Side-chain replacements in a minibinder against an iron-molybdenum cofactor biosynthesis domain protein

The target is a dinitrogenase iron-molybdenum cofactor biosynthesis domain-containing protein from Alphaproteobacteria, or possibly one domain of it. The site is a mostly helical surface with adjoining loops, where hydrophobic side chains lie among charged ones.

Target sequence: MKIVFTLQGDGRDGLVDRRFGRADTFLIYNSETDERQLVANAAVDAAMGAGLKAAENIVALGAVALVTGECGVKALHALHRAGVKVYSTDSATFEDALEELRQGSLREAQPA

Starting binder, 93 residues: SLRELKRTVLDNIREMSRDELIRAMQMFERKTGNPKFAELAEMARKHAEDPTKKRLIIFYFVVLLDAVVDGDGGMGELDAALAAAEAADANNQ

All the complexes here are computed models, and the binding outcomes are predicted from them rather than measured. The binder meets the site mainly through helix 4, with further contacts from helices 1 and 5 and a loop. Each round makes replacements in the template, meaning the best design so far.

1. L10W enlarges Leu10 in binder helix 1, which only grazes target His77 and Arg81. Carrying it, the binder is predicted to interact more weakly than the template. Trp10 lies against both residues and forms a backbone hydrogen bond to Arg81, but binder Asp66 loses its hydrogen bond to target His77. The large ring may disturb that neighboring polar contact.

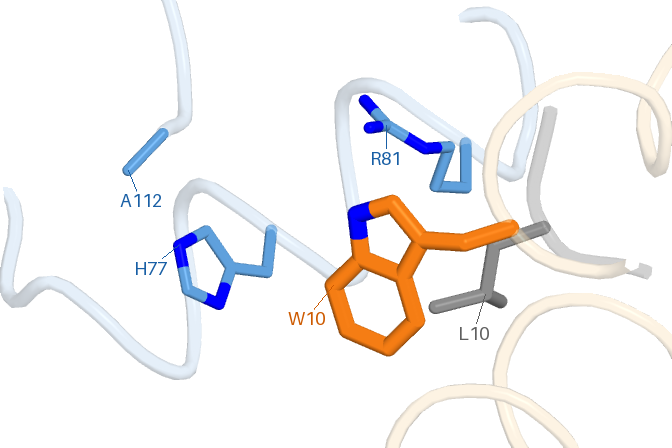
L10W beside target His77 and Arg81, with the old side chain gray, the new one orange and target residues blue. These views use one predicted model apiece and draw its polar contacts as dashes; the discussion ignores those that don't recur across predictions.

2. R14L+G76A changes Arg14 in helix 1, which rests against target Arg81, and Gly76 in helix 5, which has no lasting target contact. The variant binds more strongly in the prediction and becomes the template. Leu14 reaches target Arg81, Ala82 and Gly83, while Ala76 stays clear. Binder Asp11 gains a salt bridge to Arg81, although Ile13 loses touch with that residue and Val62 with target His77. Removing a positive charge beside an arginine may help, as may alanine's preference for helices, but the effects are not separated.

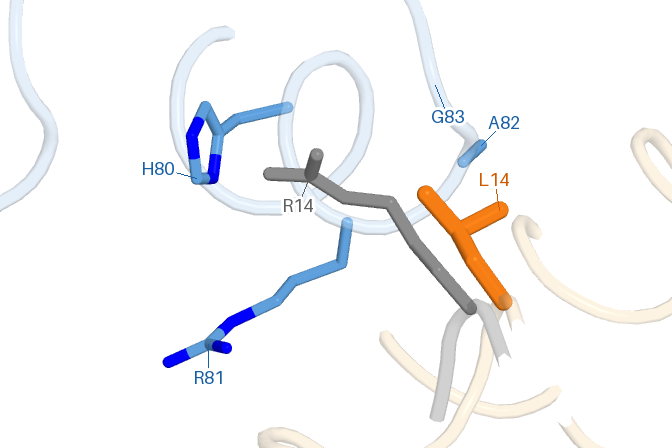
R14L with target Arg81, Ala82 and Gly83.

3. L10F+L14F makes two helix 1 leucines aromatic. Both touch target Arg81, and Leu14 also meets Ala82 and Gly83. The pair hurts modeled binding. Phe10 adds target His77, but Phe14 leaves Arg81, and the binder loses the Asp11 salt bridge and Ile58's contact with target Ala82. Rings may be too bulky around this arginine, consistent with round 1.

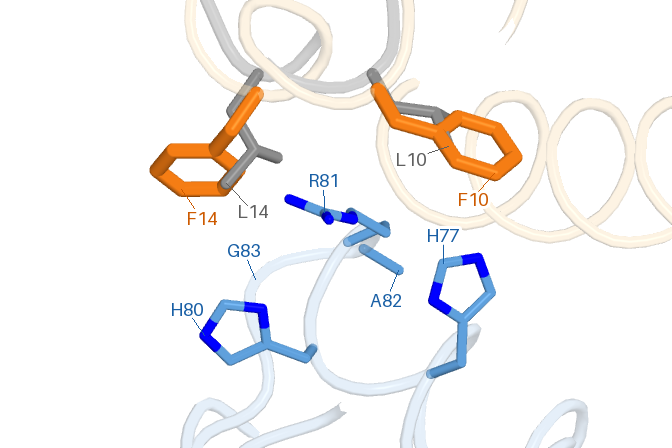
L10F+L14F with target His77, Arg81, Ala82 and Gly83.

4. T52I+V62T alters helix 4, where Thr52 touches target Ala60 and Val62 touches target Ala78 and Arg81. With both replacements, the computed interaction is stronger, and both are carried forward. Ile52 extends to target Gly62, and Thr62 adds target His77, while binder Arg55 loses a hydrogen bond to the target Gly83 backbone. Threonine keeps valine's branched shape and its hydroxyl may suit the polar neighbors, but this round alone cannot assign the credit.

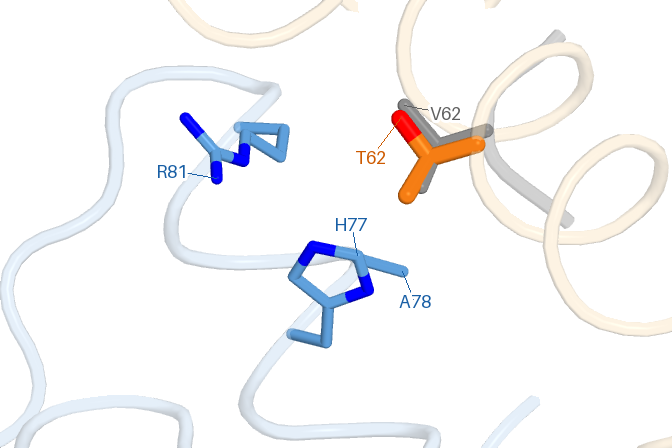
V62T with target His77, Ala78 and Arg81.

5. A81M lengthens Ala81 in helix 5, which scarcely reaches target Glu56. This variant is expected to bind more strongly than the template and takes its place. Met81 settles against target Leu52 and Glu56. Its flexible, nonpolar chain probably covers surface that a methyl group leaves exposed.

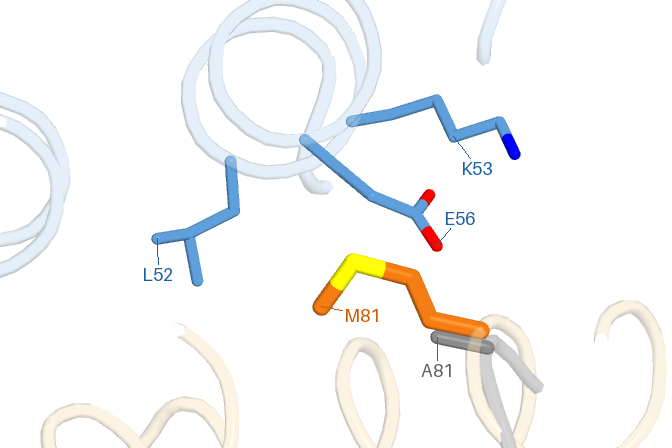
A81M with target Leu52, Lys53 and Glu56.

6. F59N+Y60N replaces adjacent aromatics in helix 4. Phe59 sits among target Leu52, Ala55, Glu56, Val59 and Ala78, while Tyr60 leans on Glu56 and hydrogen bonds to it. The pair badly hurts predicted binding. The binder adopts another pose, with Asn59 and Asn60 hydrogen bonding to the backbone of target Leu38 and Ala40, respectively. Small polar amides presumably cannot hold the largely hydrophobic patch that the rings cover.

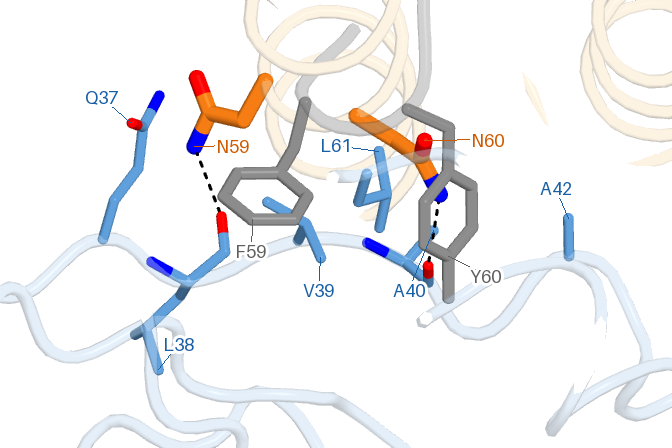
F59N+Y60N near target Gln37, Leu38, Val39 and Ala40, with the template overlaid on the variant's pose.

7. L14V+Y60R shortens the leucine lying against target Arg81, Ala82 and Gly83, and exchanges the tyrosine bonded to target Glu56. The resulting interaction is modeled as far weaker than the template's. Arg60 forms a salt bridge with Glu56 and binder Phe59 gains target Leu79, but Val14 makes no consistent contact. The new charge pair apparently cannot make up for losing leucine's reach, tyrosine's ring, or both.

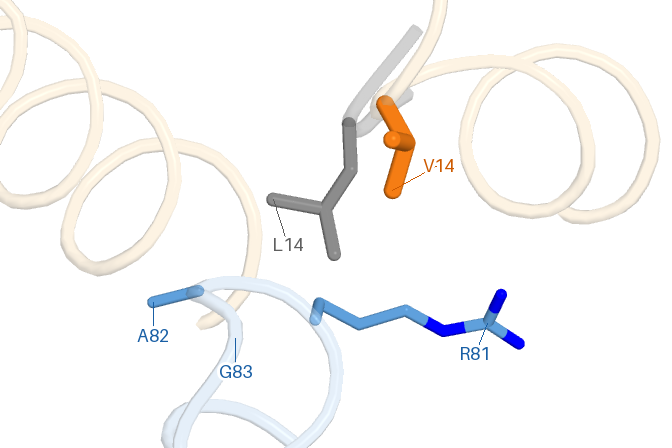
L14V with target Arg81, Ala82 and Gly83.

8. R55F+D72Q changes Arg55 in helix 4, which hydrogen bonds to the backbone of target Ala63 and Ala82, and loop residue Asp72, which brushes target Lys74. The variant is predicted to bind far less strongly. It cannot be placed reliably on the target, so there are no new contacts to interpret. A rigid ring may fit poorly beside that backbone, although D72Q could also contribute.

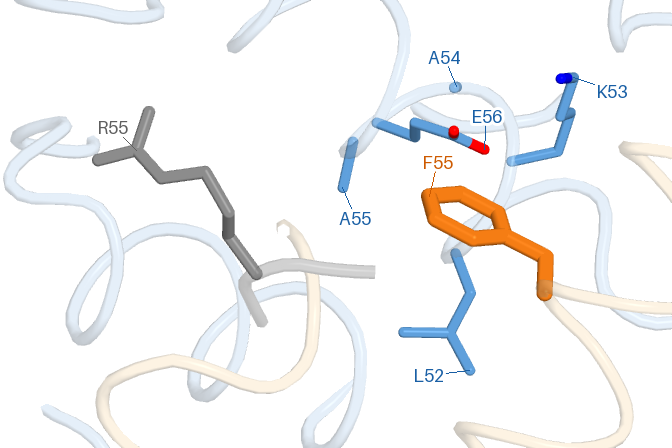
R55F near target Leu52, Lys53, Ala55 and Glu56, with the template overlaid on the variant's pose.

9. I52T restores threonine in helix 4, where Ile52 touches target Ala60 and Gly62. It neither clearly helps nor hurts computed binding, so the template keeps Ile52. Thr52 retains only Ala60. The Gly62 contact therefore seems dispensable, which points to V62T as the likelier source of the gain in round 4.

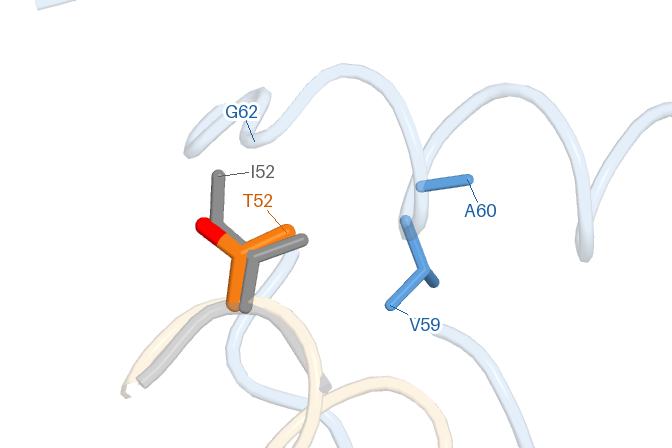
I52T with target Val59, Ala60 and Gly62.

10. L56Q puts an amide in place of helix 4's Leu56, which lies across target Glu56, Val59 and Ala60. Carrying it, the binder roughly matches the template in predicted strength, and Leu56 stays. Gln56 touches only target Ala60, suggesting that leucine's broader packing contributes little.

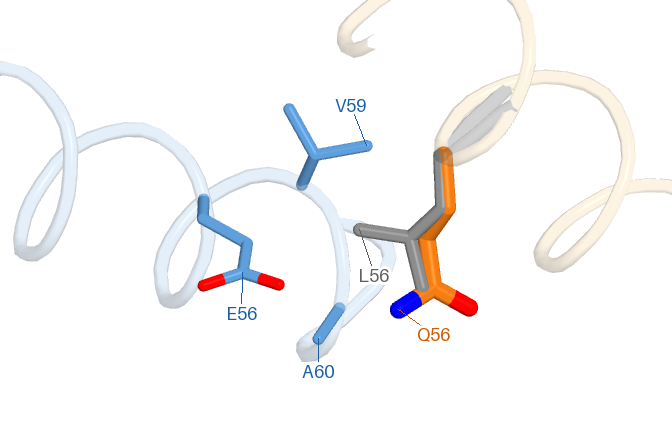
L56Q with target Glu56, Val59 and Ala60.

11. T62V+M81A returns two positions to their starting residues. Thr62 contacts target His77, Ala78 and Arg81, and Met81 contacts target Leu52 and Glu56. In the model, the variant binds less strongly than the template. Val62 loses target His77, and Ala81 merely skims target Glu56. New hydrogen bonds from binder Arg55 and Glu77 to the target backbone apparently do not compensate, in keeping with rounds 4 and 5.

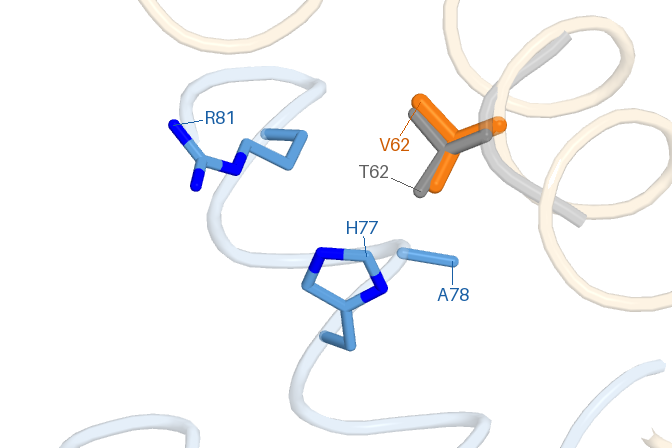
T62V with target His77, Ala78 and Arg81.

12. L56M+A76L changes the leucine over target Glu56, Val59 and Ala60, along with Ala76 in helix 5, now in faint contact with target Met48. The pair leaves predicted binding about level and is not kept. Met56 holds target Val59 and Ala60, and Leu76 rests on Met48. Both positions may be tolerant, or a small gain and loss may cancel.

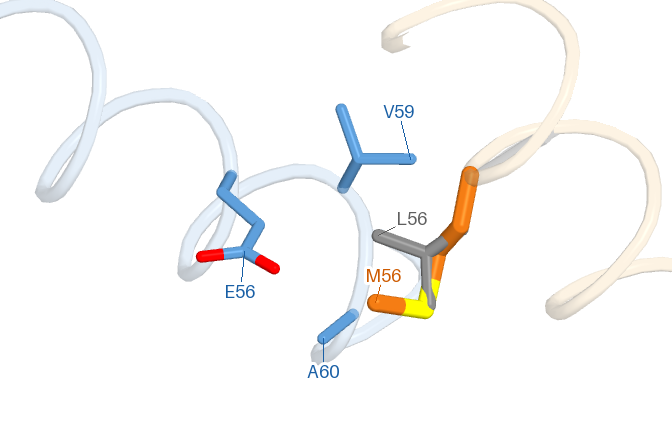
L56M with target Glu56, Val59 and Ala60.

13. I13E+F59R introduces charges at Ile13 in helix 1, which hardly meets target Arg81, and at Phe59, in the patch around target Ala55, Val59 and Ala78. The computed interaction is far weaker than the template's, and no dependable pose emerges. Burying arginine among nonpolar groups is the likely difficulty, though the effect of Glu13 is not isolated.

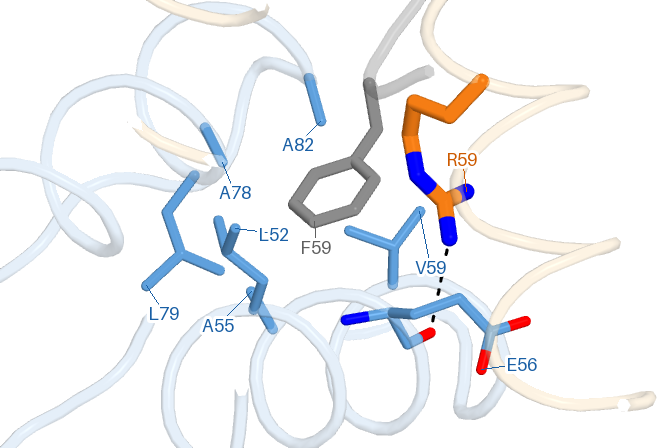
F59R with target Leu52, Ala55, Val59 and Ala78.

14. D11I+R55A replaces Asp11, the salt bridge partner of target Arg81, and Arg55, which bonds to the backbone of target Ala63 and Ala82. The variant is expected to bind about as strongly as the template, which stays unchanged. Ile11 only grazes target Arg81, and Ala55 only grazes target Val59 and Ala82. The lost polar bonds may be worth little because water competes for them. Their loss at position 55 is thus unlikely to explain round 8 by itself.

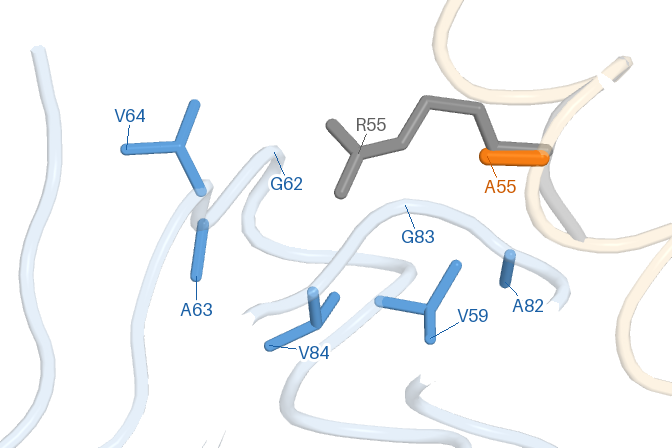
R55A with target Val59, Ala63 and Ala82.

15. E20Q+L78I alters Glu20 in helix 2 and Leu78 in helix 5, neither in regular contact with the target. The pair has little effect on modeled binding and is not carried forward. Both new side chains also stay off the target, so these conservative changes probably leave the interface much as it is.

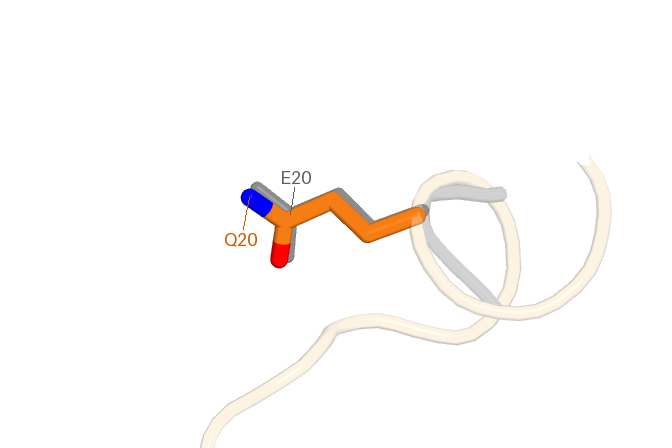
E20Q, with no target residue close enough to be drawn.

16. L10A+F59W shrinks Leu10, which touches target Arg81 and makes a backbone hydrogen bond to it, and enlarges Phe59 in its hydrophobic patch. With these replacements, the predicted interaction is far weaker. Trp59 keeps phenylalanine's partners and adds target Ala82, while Ala10 still touches Arg81 but loses the hydrogen bond. Binder Thr62 comes away from target His77, and binder Val63 and Glu77 from target Leu52. The larger ring may wedge the surfaces apart, though Ala10 could share the blame.

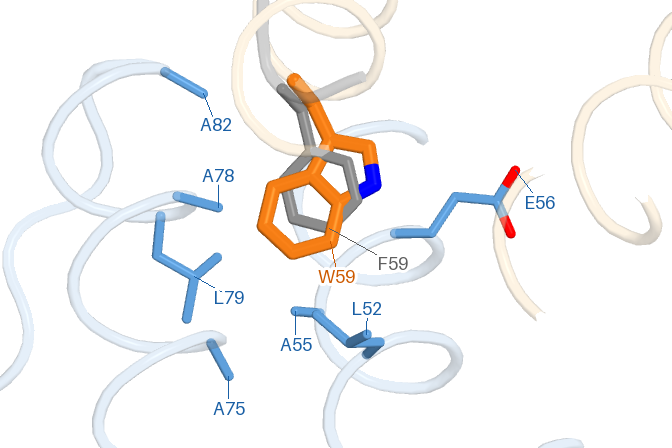
F59W with target Leu52, Ala55, Ala78 and Ala82.

17. L10H+F59G puts histidine where Leu10 meets target Arg81 and removes the ring lying among target Leu52, Val59 and Ala78. The variant is computed to bind far less strongly, and its position on the target is uncertain. Glycine would leave the patch unfilled and could loosen helix 4, with His10 possibly adding to the cost.

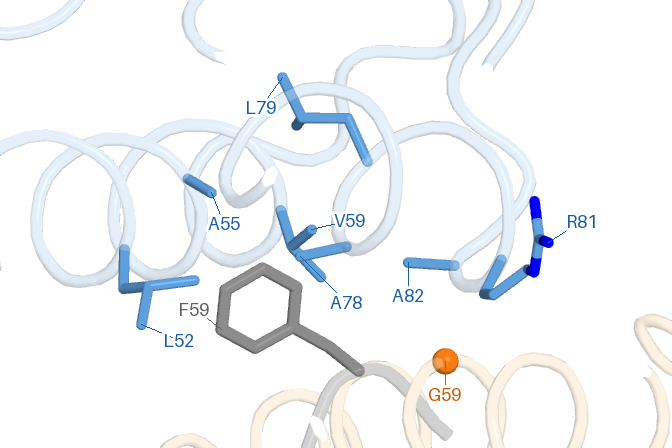
F59G with target Leu52, Ala55, Val59 and Ala78.

18. E77A trims Glu77 in helix 5, which lies against target Gly49 and Leu52. This makes no clear difference to predicted binding, and the template retains Glu77. Ala77 still touches target Leu52, so the charge and the reach to Gly49 both appear unnecessary.

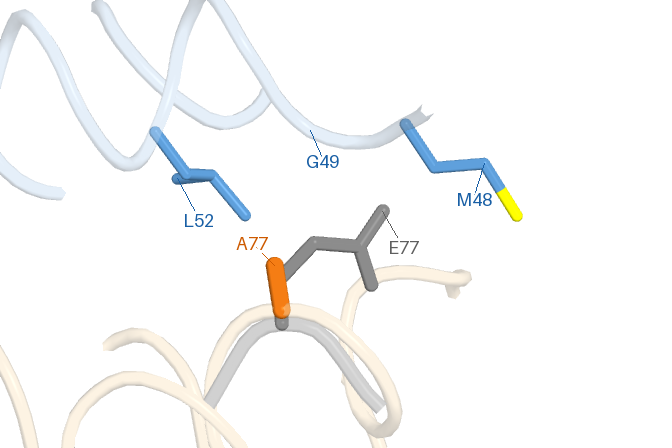
E77A with target Met48, Gly49 and Leu52.

19. F59I+A76G changes Phe59, in contact with target Leu52, Ala55, Glu56, Val59 and Ala78, and Ala76, which brushes target Met48. Carrying both, the binder forms a weaker modeled interaction than the template. Ile59 gains target Ala82 but loses Leu52 and Glu56, Gly76 has no stable contact, and binder Thr62 leaves target Ala78. Isoleucine seems to offer suitable chemistry without the ring's reach, although glycine may also destabilize helix 5.

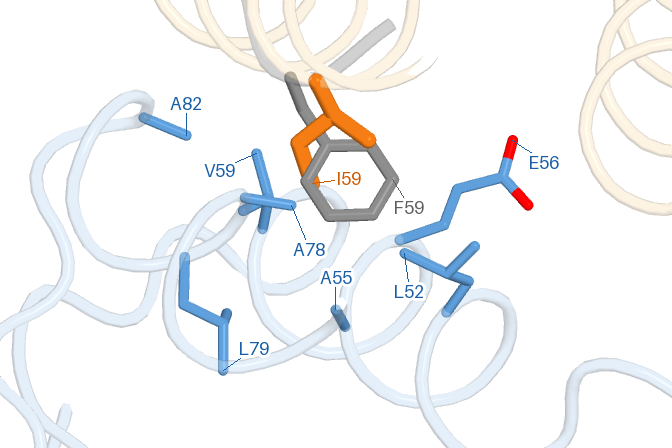
F59I with target Leu52, Ala55, Glu56, Val59, Ala78 and Ala82.

The best design overall is the template from round 5, carrying R14L+T52I+V62T+G76A+A81M. It is predicted to bind far better than the starting design, and its interface is modeled with confidence.

Final sequence: SLRELKRTVLDNILEMSRDELIRAMQMFERKTGNPKFAELAEMARKHAEDPIKKRLIIFYFTVLLDAVVDGDGGMAELDAMLAAAEAADANNQ

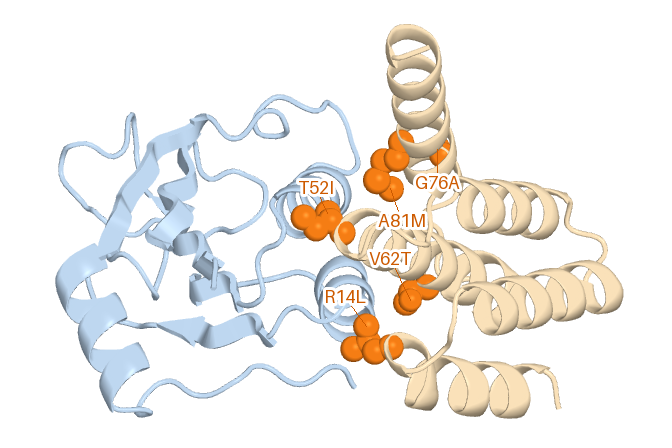
The whole final complex, with the target pale blue, the binder pale orange and side chains that differ from the start as orange spheres.

For this target, the predictions favor phenylalanine at binder position 59, covering the patch formed by target Leu52, Ala55, Val59 and Ala78. Every variant that replaces it fares worse, the isoleucine variant least severely, although each also carries a second replacement. Beside it, they favor a long nonpolar side chain, Met81, over target Leu52 and Glu56, which is the one gain traced to a single replacement. Binder Tyr60 against target Glu56, a small polar Thr62 by target His77, and a medium-sized aliphatic Leu14 by target Arg81 are also preferred, on the evidence of paired changes. Leucine remains the best of the residues tried at binder position 10.

There appears to be more freedom at binder positions 11, 52, 56, 76 and 77, and position 55 accepts alanine in the pairing tried. The predictions argue against aromatic bulk at binder position 10 and possibly at 14 and 55, and against polar, charged, tiny or oversized residues at 59. They also give no reason to trade well-fitted packing for an extra salt bridge or hydrogen bond.